The target was the peptidoglycan binding domain-containing protein from Cyclobacterium marinum.

Target sequence: MTDFEIAYNKVMGHEGGYHAGTGANAADRGGETYKGIARRFHAKWNGWEIIDGLKKESNFPRNLKQHSQLQGSVNDFYKEHFWETNKLGSLRFQQLKNKLFDIGVNMGKATAATFLQRGFNYLCRGNTASKLKVDAVIGAITISRINQLNDNDARHLYNLLNIQQGRHYLNILDNDSSQEAFTRGWIDRLNLINQS

Starting minibinder sequence: MSKSYFKNPGTQAMRFHRNQEAIDEGLKTIEQAEQLLKNLEFQKKHADKYIPPEEREEFLFFTKELIKYVKKALRRLRRERRRRGGGRR

Every structure and outcome here reflects a computed view of the interface, not a laboratory measurement.

We began with valine in place of the binder's Phe62, in helix 3. If this substitution were made, binding would probably be severely compromised. The phenylalanine had rested against the target's Ala38 and Phe41, and with valine no reliable complex emerged. Presumably the short, branched side chain could not fill the ring's space.

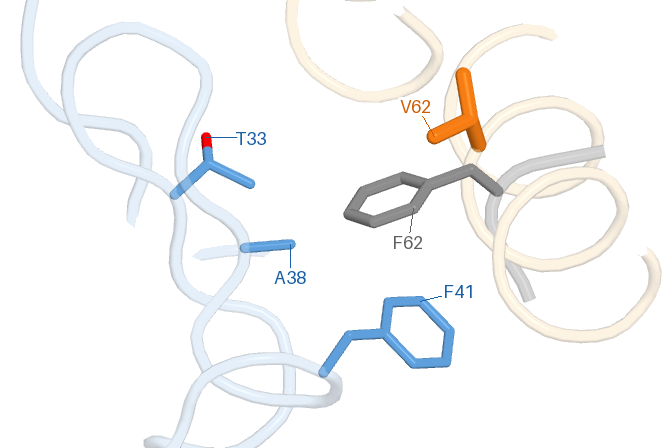
Valine in place of Phe62 near the target's Thr33, Ala38 and Phe41, with the old side chain gray, the new one orange and target residues blue. Each close-up shows one of several predicted models, with close polar atoms joined by dashes; the description keeps to bonds found in a majority of the models.

With histidine in place of Met14, in helix 1, binding was presumably maintained. Methionine had touched the target's Met12, Glu15, Tyr78 and Val105, whereas histidine lay against Lys35 and Gly36 and hydrogen-bonded to Tyr78. That may have offset losing the salt bridge from binder Arg18 to target Glu15. The starting design remained the incumbent.

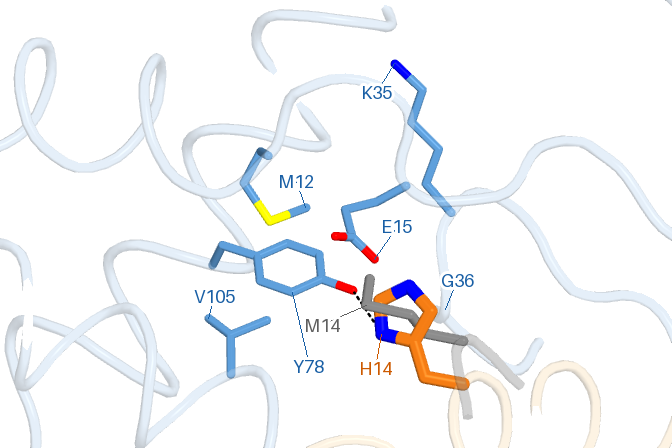
Histidine in place of Met14, amid the target's Met12, Glu15, Lys35, Gly36, Tyr78 and Val105.

Next came phenylalanine in place of Lys7, in the N-terminal loop, with tyrosine in place of Phe16, in helix 1. The predicted outcome was an improvement, giving a new incumbent. Position 7 exchanged packing on the target's His168 for a light touch on Ile172, while position 16, previously unengaged, brushed target Thr22. Such faint contacts hardly explained the gain, and neither substitution could be credited alone.

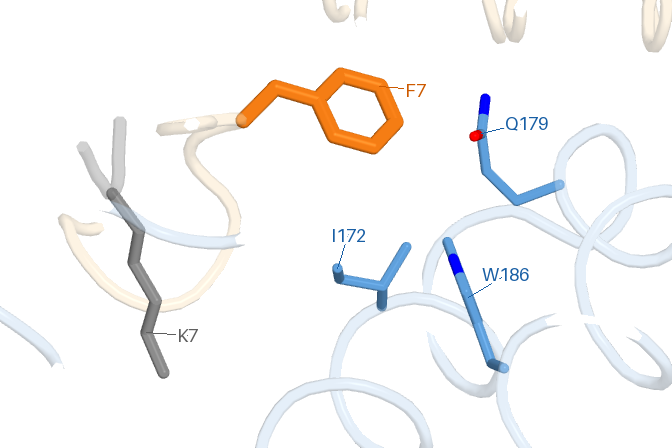
Phenylalanine in place of Lys7 near the target's Ile172, Gln179 and Trp186, with the old binder overlaid on the new pose.

All told, the mutant with leucine in place of Phe61, in helix 3, was predicted to bind more weakly. The ring had covered the target's Arg40 and Phe41, but leucine kept only Arg40. The binder shifted, and its Phe62 also left Phe41, suggesting that the neighbouring rings held this patch together.

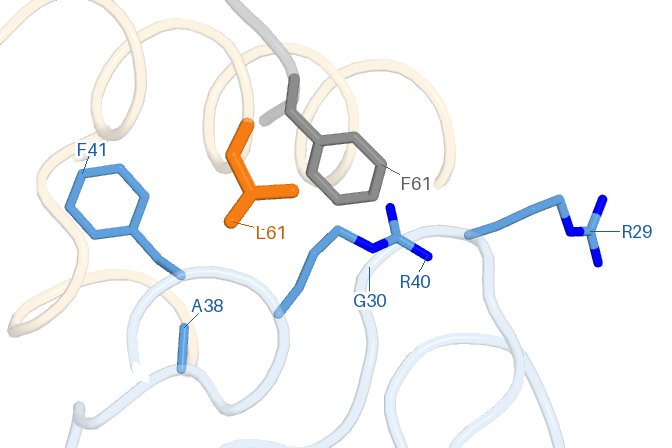
Leucine in place of Phe61, beside the target's Arg29, Gly30, Ala38, Arg40 and Phe41.

There was reason to expect that glutamine in place of His17, in helix 1, made binding weaker. Both residues packed against the target's His19 and hydrogen-bonded to Thr33, so the contacts left the loss unexplained. Perhaps a rigid ring fitted better than a flexible amide.

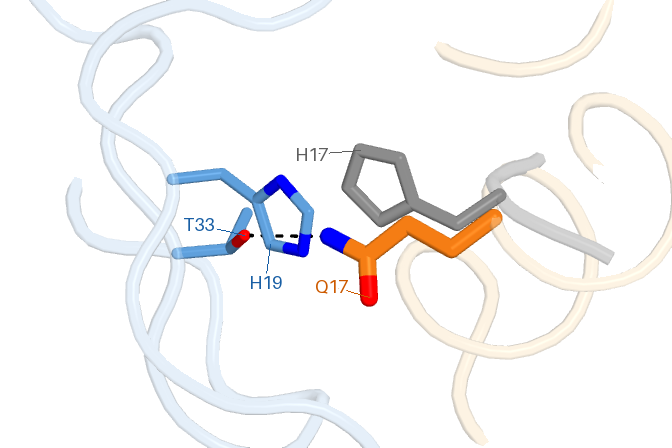
Glutamine in place of His17, with the target's His19 and Thr33.

The mutant with asparagine in place of Ser4, in the N-terminal loop, showed essentially unchanged predicted binding. Serine had only grazed the target's His168, and asparagine found no lasting partner. Binder Met1 settled against target Phe115 and His168 without evident benefit, and the incumbent stayed.

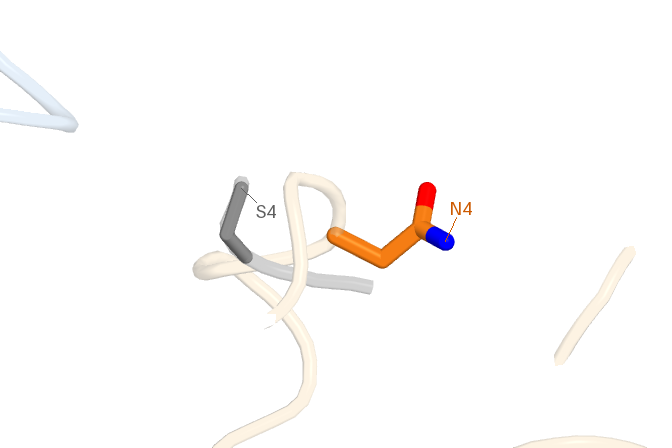
Asparagine in place of Ser4, with no target residue near enough to draw.

If serine were put in place of Asn39, in helix 2, binding would probably be improved, and this mutant became the incumbent. Either side chain hydrogen-bonded to the target's Asp176. The smaller one may have let the nearby loop settle, since binder Phe6 now packed on Asp176, and the backbones of Phe6 and Phe7 bonded to target Gln179 and His168, respectively.

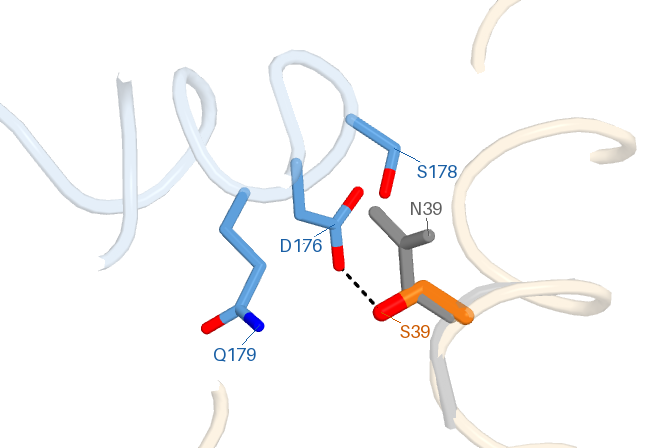
Serine in place of Asn39 near the target's Asp176, Ser178 and Gln179, with the old binder overlaid on the new pose.

With isoleucine in place of Thr11, just before helix 1, binding was presumably maintained. The backbone hydrogen bond to the target's Val105 survived, while the hydroxyl's bond gave way to packing on target Gly36, Tyr78 and Phe82. It looked like an even trade, and we kept threonine.

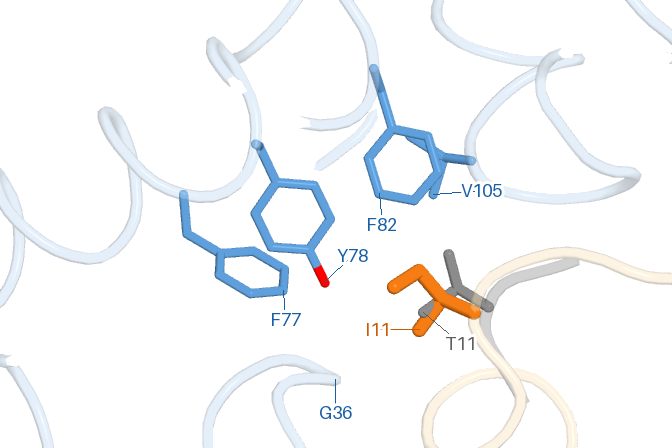
Isoleucine in place of Thr11, among the target's Gly36, Phe77, Tyr78, Phe82 and Val105.

We then had tyrosine in place of loop residue Phe7, with asparagine in place of Glu58, in helix 3. The predicted outcome was a loss. Position 58 still packed on the target's Phe41, but position 7 lost its backbone bond to His168 and merely skimmed Met107. The binder moved, and its Tyr5 and Phe6 lost contacts too. Either substitution could have been responsible.

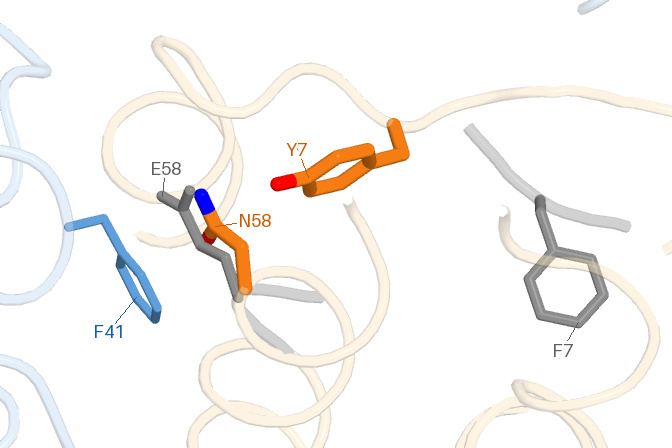
Tyrosine in place of Phe7 and asparagine in place of Glu58, with the target's Phe41 and the old binder overlaid on the new pose.

All told, the mutant with proline in place of Phe7 and tyrosine in place of Pro9 was predicted to bind about as well as the incumbent, which stayed. Position 7 again lost its backbone bond to the target's His168, and position 9 still only brushed the stretch around Met107. Binder Thr11 gained packing on target Tyr78 and Phe82, perhaps compensating. The His168 bond seemed dispensable.

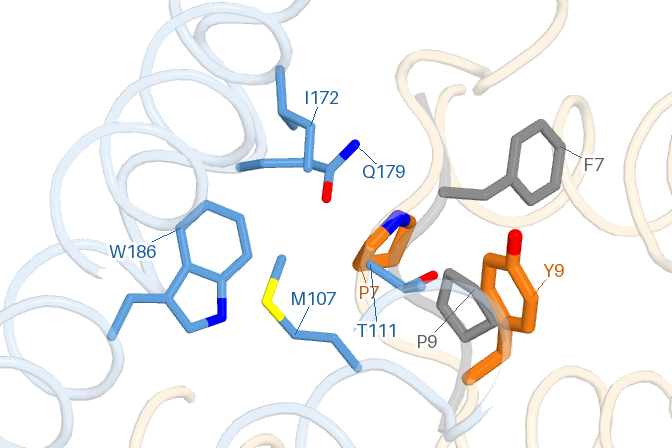
Proline in place of Phe7 and tyrosine in place of Pro9, near the target's Met107, Thr111, Ile172, Gln179 and Trp186.

For asparagine in place of loop residue Phe6, with threonine in place of His17, there was reason to expect weaker binding. Position 6 kept its backbone bond to the target's Gln179 but stopped packing on Asn175 and Asp176. The short threonine lost the bond to target Thr33 and scarcely reached His19. This fitted a preference for histidine, though the substitutions could not be separated.

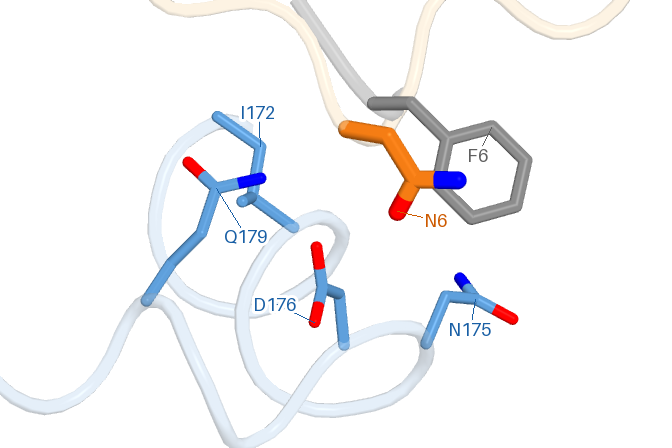
Asparagine in place of Phe6, near the target's Ile172, Asn175, Asp176 and Gln179.

The mutant with serine in place of Leu36, in helix 2, showed poorer predicted binding. Leucine had leaned on the target's Phe182, while serine only grazed Asp176 and Ser178. The binder shifted, and its Tyr5 and Phe6 lost contacts. A small polar group was probably a poor partner for that aromatic surface.

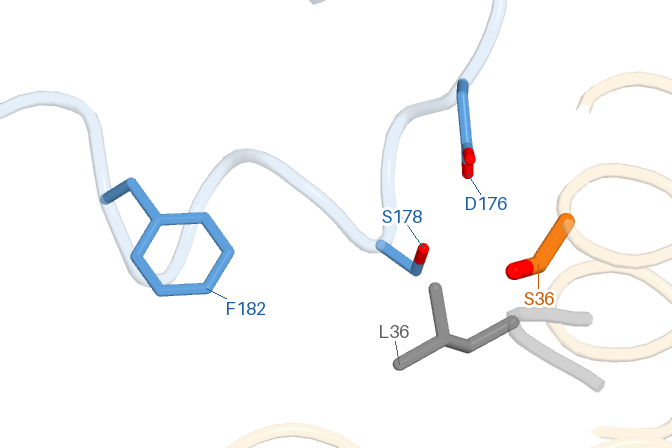
Serine in place of Leu36, with the target's Asp176, Ser178 and Phe182.

If glycine were put in place of loop residue Tyr5, binding would probably be little affected. Packing on the target's Asn171 and a backbone bond to Ile172 both faded to glancing contact, so they apparently contributed little. The incumbent kept its tyrosine.

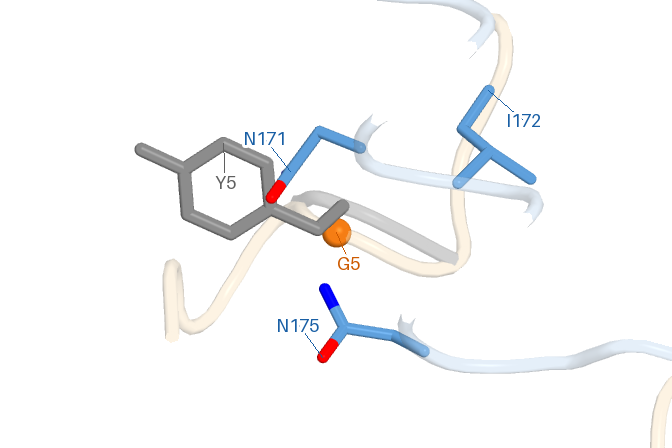
Glycine in place of Tyr5, near the target's Asn171, Ile172 and Asn175.

With methionine in place of Lys28, in the loop between helices 1 and 2, binding was presumably enhanced, and this mutant took over as incumbent. Lysine had no stable partner, whereas uncharged methionine packed on the target's Ser178. The binder repositioned, giving up loop contacts at Tyr5 and Phe6, while its Met14, Arg18 and Asn19 gained contacts with target Lys35, Phe182 and Gln179, respectively. Better seating of helix 1 may have outweighed the losses.

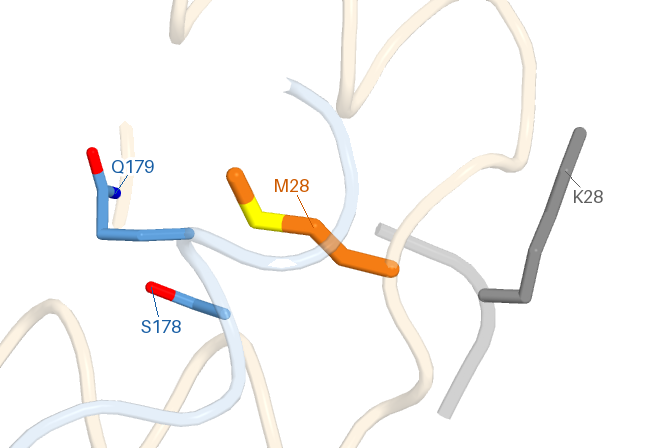
Methionine in place of Lys28 near the target's Ser178 and Gln179, with the old binder overlaid on the new pose.

The predicted outcome of leucine in place of loop residue Asn8 was no real change. Its packing moved from the target's Gly108 to Gln179, and binder Pro9 met target Tyr169, Ile172 and Trp186, while binder Met14 left Lys35. The loop seemed to have comparable alternative arrangements, and the incumbent stood.

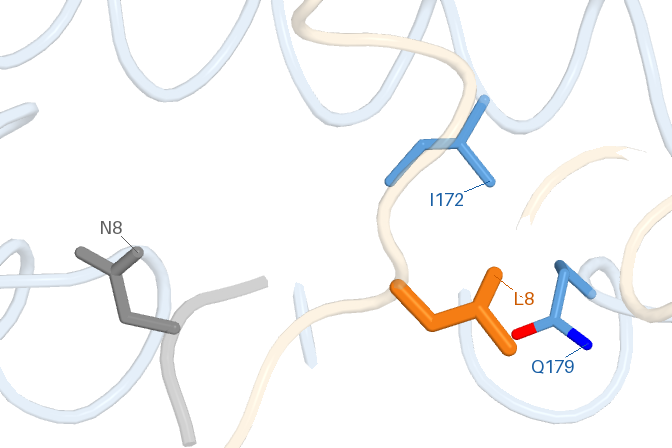
Leucine in place of Asn8, with the target's Ile172 and Gln179.

All told, the mutant with aspartate in place of Ser2, near the N-terminus, and asparagine in place of Ser39 was predicted to bind much like the incumbent. Position 2 lost its hydrogen bond to the target's Asn171, while position 39 kept Asp176 and added a bond to the Asn175 backbone. These effects may have cancelled, or serine's earlier advantage may have depended on the pose. Neither substitution was kept.

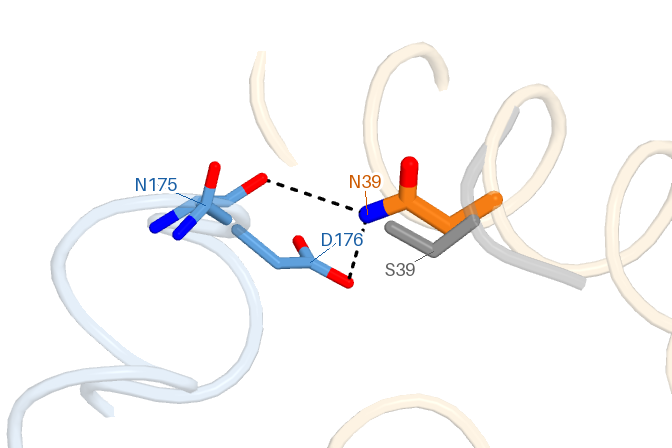
Asparagine in place of Ser39, beside the target's Asn175 and Asp176.

The best design therefore carried Phe7, Tyr16, Met28 and Ser39. Its interface was confidently modelled, and its predicted binding was far better than at the start.

Final sequence: MSKSYFFNPGTQAMRYHRNQEAIDEGLMTIEQAEQLLKSLEFQKKHADKYIPPEEREEFLFFTKELIKYVKKALRRLRRERRRRGGGRR

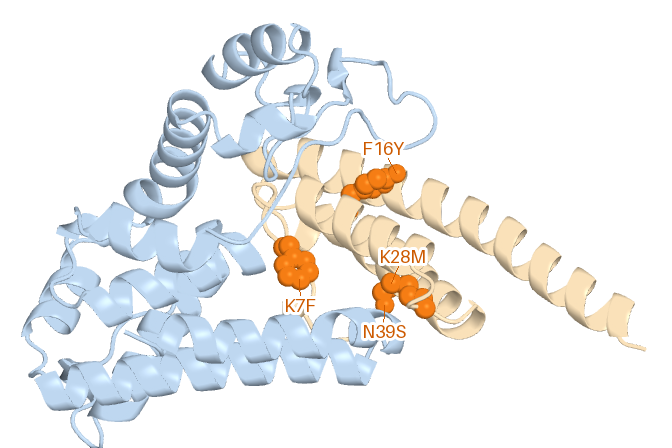
The whole final complex, with the target pale blue, the binder pale orange and side chains differing from the start as orange spheres.

So what did this target want? The predictions favored aromatic rings at binder positions 61 and 62, covering the target's Ala38, Arg40 and Phe41, and histidine at 17, against target His19 and Thr33. They favored leucine over serine at 36, although its contact with target Phe182 did not persist in the final model, where helix 1 covered that ring. Methionine suited position 28, beside target Ser178, and a hydrogen-bond donor suited 39, facing target Asp176, with serine ahead in the only isolated comparison. Phe7 and Tyr16 were favored as a pair, the tyrosine ultimately packing on target Thr22 and bonding to the Gly23 backbone.

Binder positions 4, 5, 8, 11 and 14 tolerated the substitutions tried, and new contacts there brought no predicted gain. What the predictions argued against was trading the helix 3 rings for smaller aliphatic side chains, replacing His17, or making position 36 small and polar.